**A Helical Minibinder for Glutamate Decarboxylase: A Case Study in Molecular Recognition**

The target was glutamate decarboxylase from Bacillota, possibly a single domain of it: MWTVIYVSQSIETAKKLIDVLLTNKVISKLRRTNNCNGNESSCYEVLVPSTELETAQDLIFENELF
The starting binder was a helical minibinder of 93 residues: HNKTLDEVKEDFLTVMRKTTALINILKKYDSPILKSRAQAVSGMKGYPEKKFKEISDNPSLSDAEKVRRQQRLVRHAELYLEKNIREVSNILQ

Co-folded model of the target and the binder:
């Protein structure tokens, strides 16, 4: 089951999280939404399997992905 | 650092209350992206709650070290909350 762990308006931050997850052997998905903030902005969702949730949360905090 | 354990705990509870308020606001909107954000923020509220308690309960840590580690959690939780408030404000304009 895929769980949304992070939502960002920054593609750079979302990609950084995905790279950190990959380095730590956590599979992830990126999902883009174009209706964020009225068409000209995108929101990026990062999803992981529910079994990886705590590992992903550790990595977000350790890497200060805020 | 001149905060006590009680002061750090109060700071933490304050940011957790604000985070819960944001989650509740997000759940009321009929918007898939705001519902997704509510899910993500809910997970990132539970994580620092667990870590805060683990630090409090660790008999190997001095009070000064507990404060240092818990202040870091509070600072990170505040930054995460601020990021989400800013991005949600952009959406709800």
């Amino acid at each position: 089951m895929w769980t949304v762990i992070y939502v960002s308006q920054s593609i750079e931050t979302a990609k950084k999280l995905i790279d950190v997850l990959l380095t730590n052997k956590v599979i992830s998905k990126l999902r883009r939404t174009n209706n964020c903030n009225g068409n000209e902005s995108s929101c990026y969702e990062v999803l992981v399997p529910s079994t990886e949730l705590e590992t992903a949360q550790d990595l977000i905090f350790e890497n200060e992905l805020f | 650092h001149n905060k006590t354990l009680d002061e750090v705990k109060e700071d933490f509870l304050t940011v957790m209350r604000k985070t819960t308020a944001l989650i509740n606001i997000l759940k009321k909107y009929d918007s898939p992206i705001l519902k997704s954000r509510a899910q993500a923020v809910s997970g990132m509220k539970g994580y620092p709650e667990k870590k805060f308690k683990e630090i409090s309960d660790n008999p190997s840590l001095s009070d000064a070290e507990k404060v240092r580690r818990q202040q870091r959690l509070v600072r990170h939780a505040e930054l995460y909350l601020e990021k989400n408030i800013r991005e949600v404000s952009n959406i709800l304009q």

The target site combined a strand, T3 to S8, with a helix running from L53 to E62 and a tail ending in F66. V4, V7, I60, F61 and F66 offered greasy surface, while E45, E54, D58, E62 and E64 supplied negative charge. Helices 2 and 3 of the binder made the contacts. Both the structures and the outcomes below were computed; nothing was measured in the laboratory. Each mutant was compared with the reference, the best design up to that point.

1. The first mutant carried the substitutions Y47K and L79Q, and it came out far behind the starting design in the prediction. In helix 2, Y47 had packed on the target's Q57, D58 and F61 and hydrogen-bonded to D58. K47 formed a salt bridge with D58 but lost F61. In helix 3, L79 had packed on F66, which Q79 hardly reached. Probably the new charge could not repay the greasy contact lost at two phenylalanines.

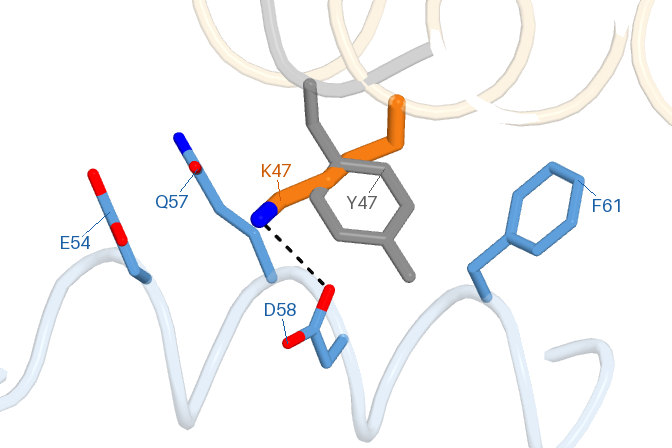
Close-up of Y47K, with the old side chain gray, the new one orange and the target's E54, Q57, D58 and F61 blue. In every panel, a dashed line is a polar contact in that particular model; only those that persist from model to model count as bonds in the text.

2. I33M, K50R and E87D were made together on the starting design, and the mutant fell far behind in the prediction. I33 had packed on the target's V7, T33, C43 and E45; K50 had a salt bridge with E54; E87 packed on S8 and Q9 and bonded to Q9 through both its backbone and its side chain. The model could not settle on a placement for the mutant. All three substitutions were conservative, so the old contacts do not explain so large a drop.

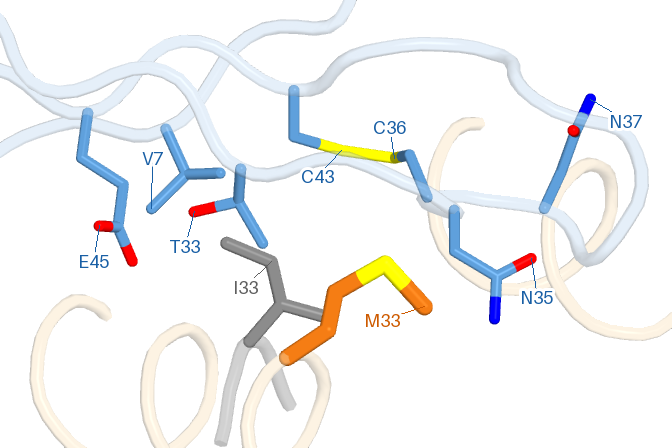
Close-up of I33M beside the target's V7, T33, N35, C36, N37, C43 and E45.

3. K50Y and Y80R formed the next mutant. It came out ahead in the prediction, and both substitutions were carried forward. Y50 gave up the salt bridge and scarcely touched the target's E54. Y80 had packed only on F66; R80 kept that contact, added I60, and hydrogen-bonded to Q57 and to the backbone of I5. Elsewhere Q39 gained contacts with T3 and V4, while G43 and M44 lost theirs with Q57. The longer, polar reach of R80 may have outweighed the lost salt bridge, though the pair was not separated.

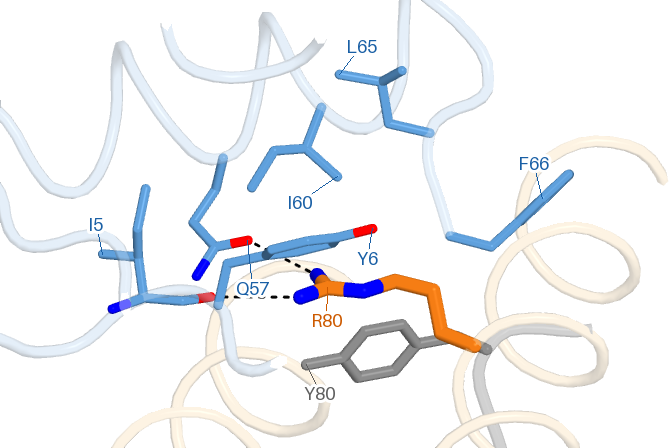
Close-up of Y80R beside the target's I5, Y6, Q57, I60, L65 and F66.

4. With Q39L, L73Y and H76Y, the mutant came out far behind the new reference. Q39 had packed on the target's T3 and V4 and hydrogen-bonded to the backbone of V4; L39 merely grazed V4. Y73 still packed on F61, as L73 had. Y76 gained a hydrogen bond to Q57 and kept F61 and F66, but lost I60, E64 and the bond to the backbone of L65. One likely cost was at position 39, where a leucine side chain cannot hydrogen-bond.

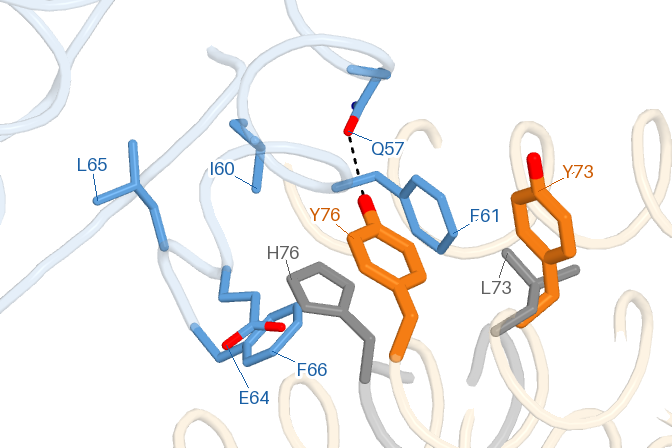
Close-up of H76Y and L73Y beside the target's Q57, I60, F61, E64, L65 and F66.

5. I33E and R72F were combined, and the prediction put this mutant far behind. I33 had been packing on the target's T33 and C36, and R72 on F61 with a salt bridge to E62. No dependable placement emerged, so the new contacts are unknown. Phenylalanine, being uncharged, could not have kept the salt bridge, which may be part of the reason.

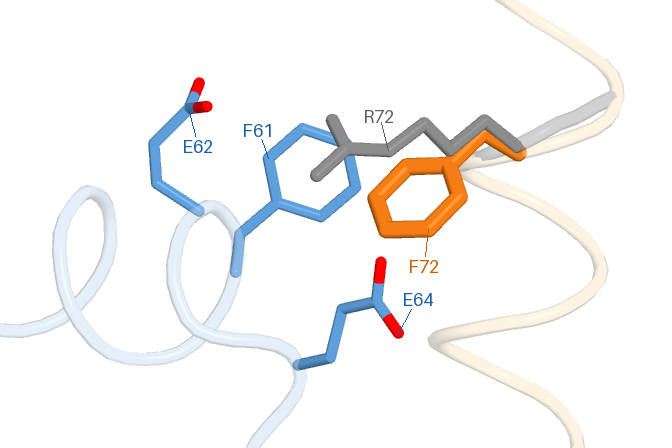
Close-up of R72F, laid onto the earlier design's pose, beside the target's F61, E62 and E64.

6. Another mutant joined A40L, Y47V and R72I, and again the result was far behind the reference. A40 had packed on the target's V4, I5 and Y6, with a backbone-to-backbone hydrogen bond to V4. Y47 had its contacts with Q57, D58 and F61, and R72 its salt bridge with E62. The mutant's own pose was not reliable. Leucine is much bulkier than alanine and may have crowded the strand, but the three changes cannot be told apart.

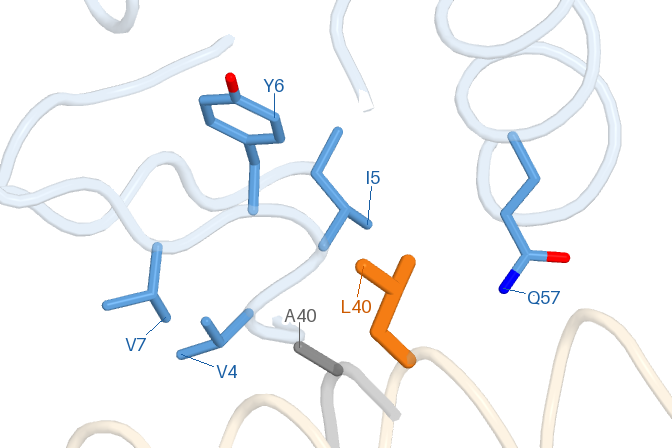
Close-up of A40L beside the target's V4, I5, Y6, V7 and Q57.

7. Y47W, R80M and K83E came next, and the mutant was predicted far behind. R80 had hydrogen-bonded to the target's Q57 and the backbone of I5. K83 had bonded to Y6, S8 and the backbone of F66, and packed on S8 and F66. The binder's placement was lost in the model. Reversing the charge at position 83 is a plausible cause; nothing here judges W47 by itself.

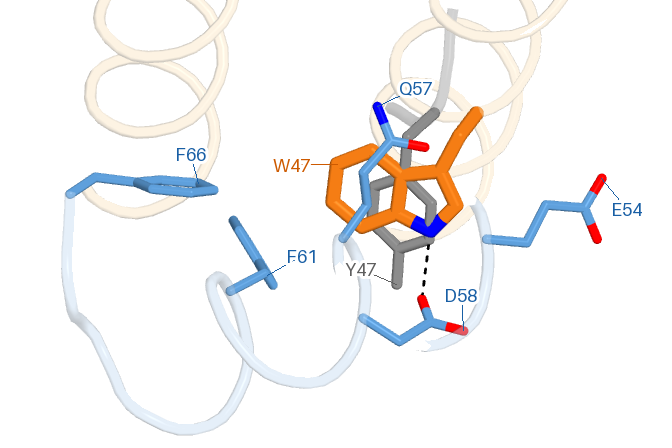
Close-up of Y47W beside the target's E54, Q57, D58, F61 and F66.

8. The substitutions R72K, N84I and E87R shared one mutant, which came out far behind. R72 had packed on the target's F61 and paired with E62, while N84 was only near V7. E87 had held S8 and Q9 by packing and Q9 by hydrogen bonds. No trustworthy pose was returned. K72 kept the positive charge, so suspicion falls more on E87R, which reversed one.

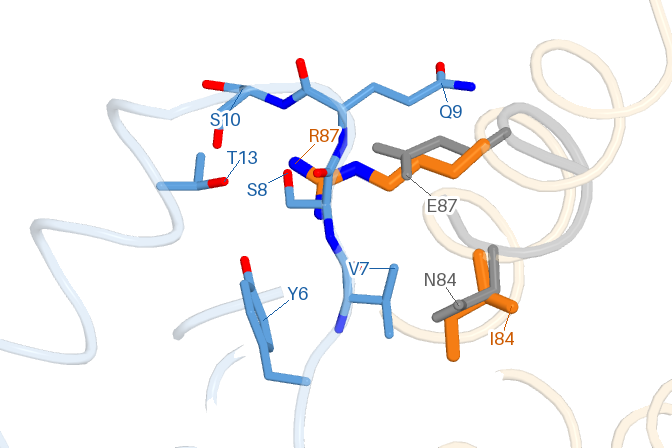
Close-up of E87R and N84I, laid onto the earlier design's pose, beside the target's Y6, V7, S8, Q9, S10 and T13.

9. Y47W returned with L73A and K83L, and this mutant, too, came out far behind in the prediction. L73 had packed on the target's F61, and K83 had its hydrogen bonds to Y6, S8 and the backbone of F66. The model again gave no firm placement. Leucine could not have replaced the hydrogen bonds of K83, a likely part of the loss.

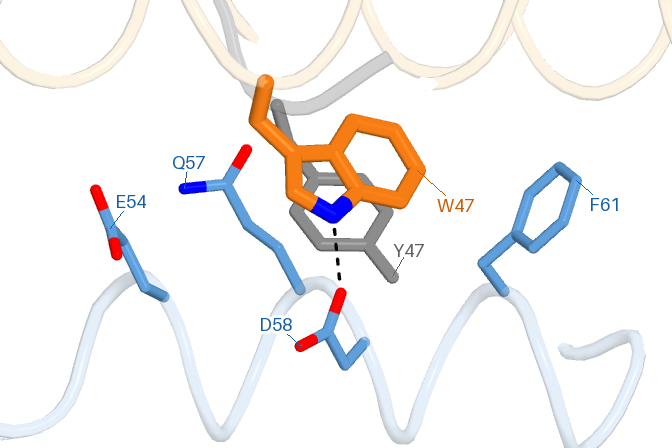
Close-up of Y47W beside the target's E54, Q57, D58 and F61.

10. K28S, R37Y and V67A made up the following mutant, which came out ahead in the prediction and became the reference with all three substitutions. Positions 28 and 67 had no steady contact with the target before or after. R37 had packed on the target's V7; Y37 kept V7 and added C43. A40 lost its packing on V4, and N90 its hydrogen bond to Q9. An aromatic ring may suit V7 better than a charged chain, but the other two changes may also have mattered.

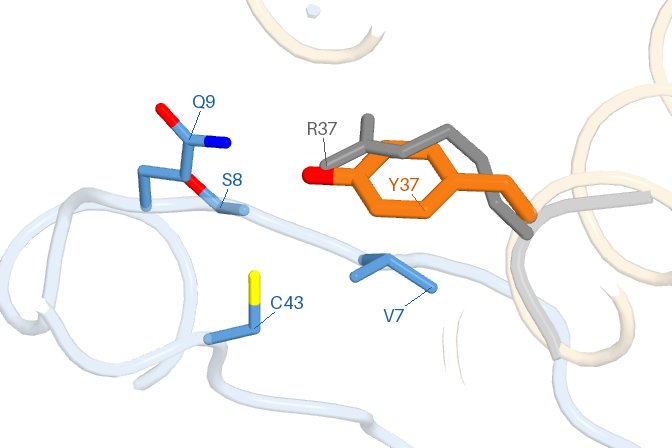
Close-up of R37Y beside the target's V7, S8, Q9 and C43.

11. Y47W, P48A and Y50K were introduced together. The mutant came out ahead, and all three were kept. W47 held on to the target's Q57, D58 and F61 and the hydrogen bond to D58, and added packing on E54. K50, the original residue, regained its salt bridge with E54. Position 48 had no steady contact either way. K51 also paired with E54, while H76 lost E64 and the backbone of L65. Positive charge facing E54 probably helped, though the share of each substitution is unknown.

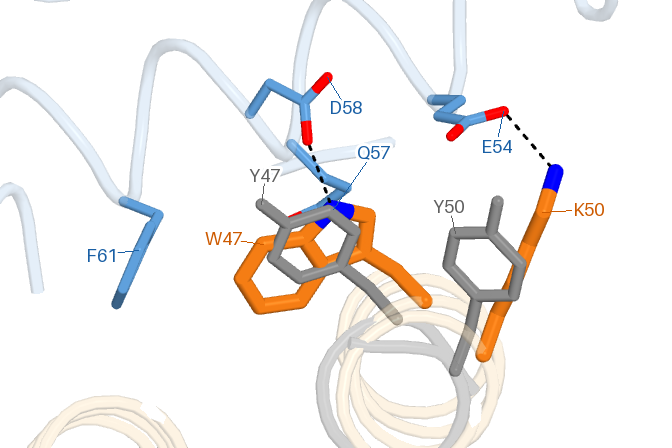
Close-up of Y47W and Y50K beside the target's E54, Q57, D58 and F61.

12. I33M, M44Q and N90D gave a mutant that came out far behind. M33 kept the target's T33 and C43 but lost E45. Q44, like M44, made only marginal contact. D90 no longer hydrogen-bonded to Q9. S36 lost its packing on V4 and E45, and Q39 its packing on V4. These losses point the right way but seem small for the size of the drop.

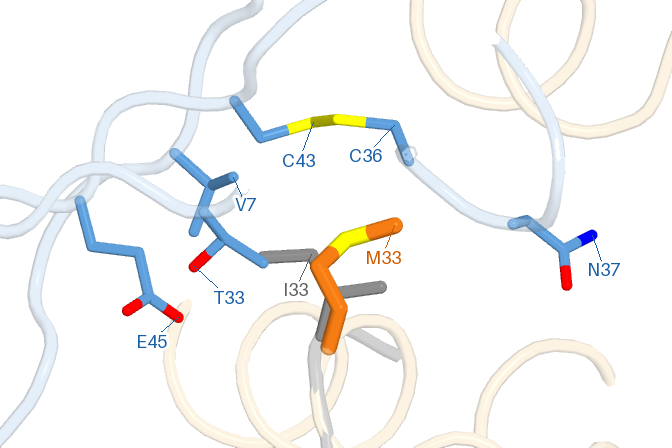
Close-up of I33M beside the target's V7, T33, C36, N37, C43 and E45.

13. With G43L and K51Y the mutant drew level with the reference, which was left unchanged. L43 packed on the target's I5 and L53, where G43 had made only slight contact. Y51 packed on F61 in place of the salt bridges from K51 to E54 and D58. Q39 lost its hydrogen bonds to T3 and the backbone of V4. The greasy gains and polar losses may roughly have cancelled.

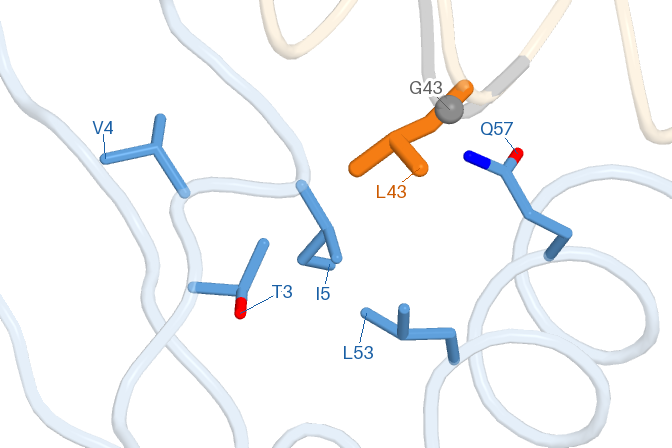
Close-up of G43L beside the target's T3, V4, I5, L53 and Q57.

14. The mutant with I33N, Q39V and E87N was predicted far behind. N33 kept only a hydrogen bond to the target's T33, losing the packing on T33, C43 and E45. V39 packed on V4 without the hydrogen bonds of Q39. N87 retained just its backbone bond to Q9. Valine's side chain cannot hydrogen-bond, which probably cost something at position 39.

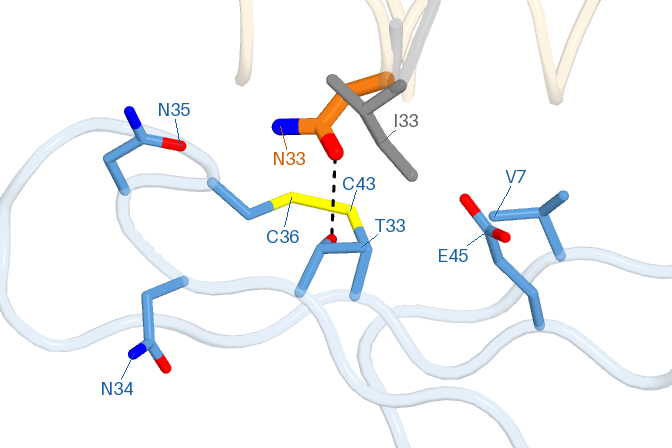
Close-up of I33N beside the target's V7, T33, N34, N35, C36, C43 and E45.

15. K50M, R72Y and E87R went into one mutant, and it came out far behind. K50 had a salt bridge with the target's E54, R72 packed on F61, and E87 held S8 and Q9. The predicted pose was too uncertain to read. Methionine has no charge to offer E54, so that pairing was presumably lost.

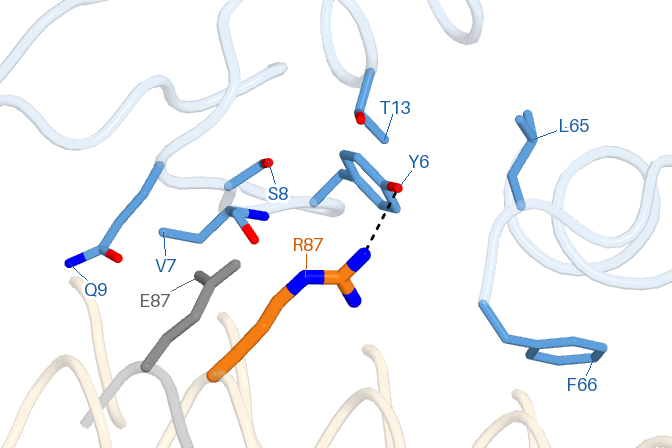
Close-up of E87R beside the target's Y6, V7, S8, Q9, T13, L65 and F66.

16. R80I and E87R were paired, and the prediction placed the mutant far behind. I80 still packed on the target's F66 but lost the hydrogen bond to Q57, which an isoleucine side chain cannot make. R87 turned to Y6, packing and hydrogen-bonding there, and gave up S8 and Q9. I33, Q39 and A40 each lost a contact as well.

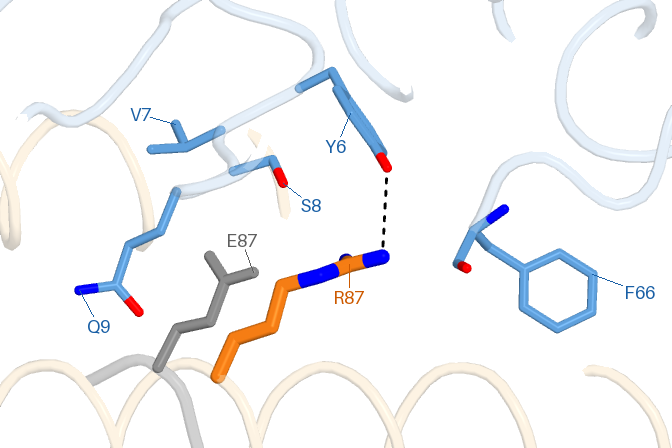
Close-up of E87R beside the target's Y6, V7, S8, Q9 and F66.

17. W47S and R72W were tried together, and the mutant came out far behind. W47 had packed on the target's E54, Q57, D58 and F61 and hydrogen-bonded to D58; R72 had packed on F61. The model found no convincing pose. Serine is probably too small to replace tryptophan's broad contact.

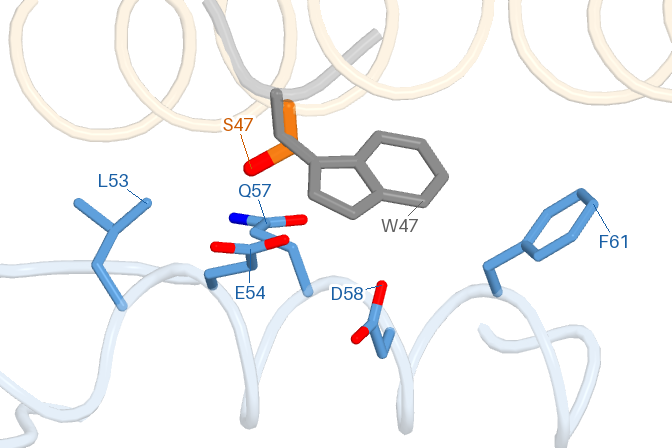
Close-up of W47S, laid onto the earlier design's pose, beside the target's L53, E54, Q57, D58 and F61.

18. L79F, K83M and E87R formed a mutant that came out behind, by a plain rather than a large margin. F79 still packed on the target's F66. M83 kept F66 but lost S8 and the hydrogen bonds to the backbones of V7 and F66, which methionine could not be expected to replace. R87 bonded to Y6 and the backbone of F66, but not to Q9.

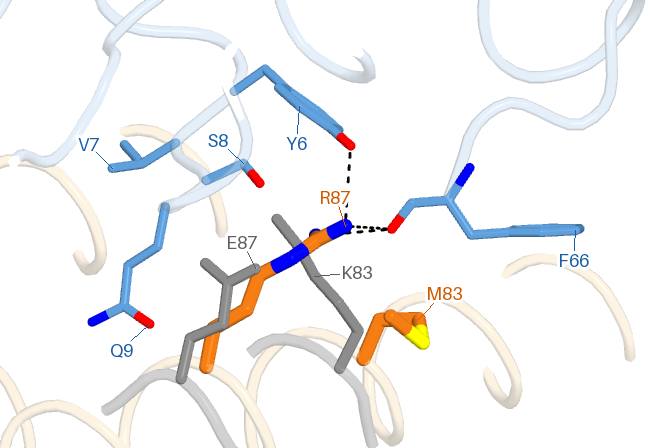
Close-up of E87R and K83M beside the target's Y6, V7, S8, Q9 and F66.

The best design overall was the mutant of paragraph 11, predicted far ahead of the start. It differed from the start by K28S, R37Y, Y47W, P48A, V67A and Y80R: HNKTLDEVKEDFLTVMRKTTALINILKSYDSPILKSYAQAVSGMKGWAEKKFKEISDNPSLSDAEKARRQQRLVRHAELRLEKNIREVSNILQ

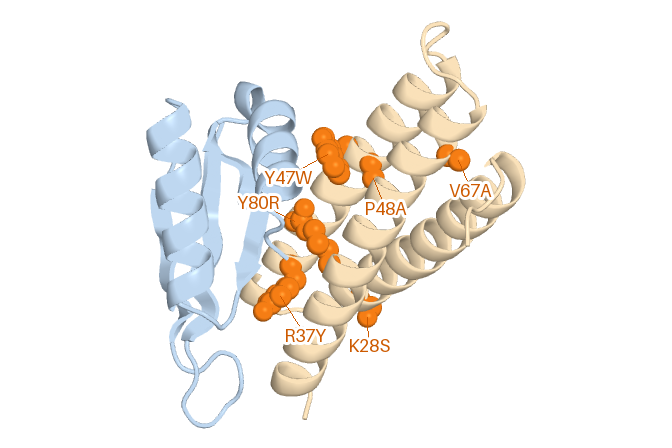
The whole final complex, with the target pale blue, the binder pale orange and the side chains that differ from the start shown as orange spheres.

What this target wants from a binder, so far as the predictions show, is greasy and aromatic packing framed by well-placed polar groups. At position 47 they favor a broad aromatic that also hydrogen-bonds to D58; lysine, valine and serine all sat in mutants that fell behind, and tryptophan succeeded only in some company. Position 33 favors isoleucine, against T33 and C43, over methionine, asparagine or glutamate. Leucine at 73 and 79 serves F61 and F66, and a small alanine at 40 lies against the strand.

Among polar positions, the predictions favor glutamine at 39 for T3 and V4, arginine at 80 for Q57 and F66, lysine at 83 for the backbones of V7 and F66, and glutamate at 87 for Q9. Lysine at 50 suits E54, although a mutant with tyrosine there once came out ahead. Every replacement of R72 fell far behind, even lysine, but always alongside other changes. Positions 43 and 51 looked more tolerant.

The predictions advise against removing positive charge near the target's acidic residues, trading hydrogen-bonding side chains for greasy ones at 39, 80 and 83, and reversing the charge at 87. The binder's own E54 still lies close to the target's E54, a like-charge contact that no mutant tested. Since nearly every substitution was made in company, these remain preferences, not proofs.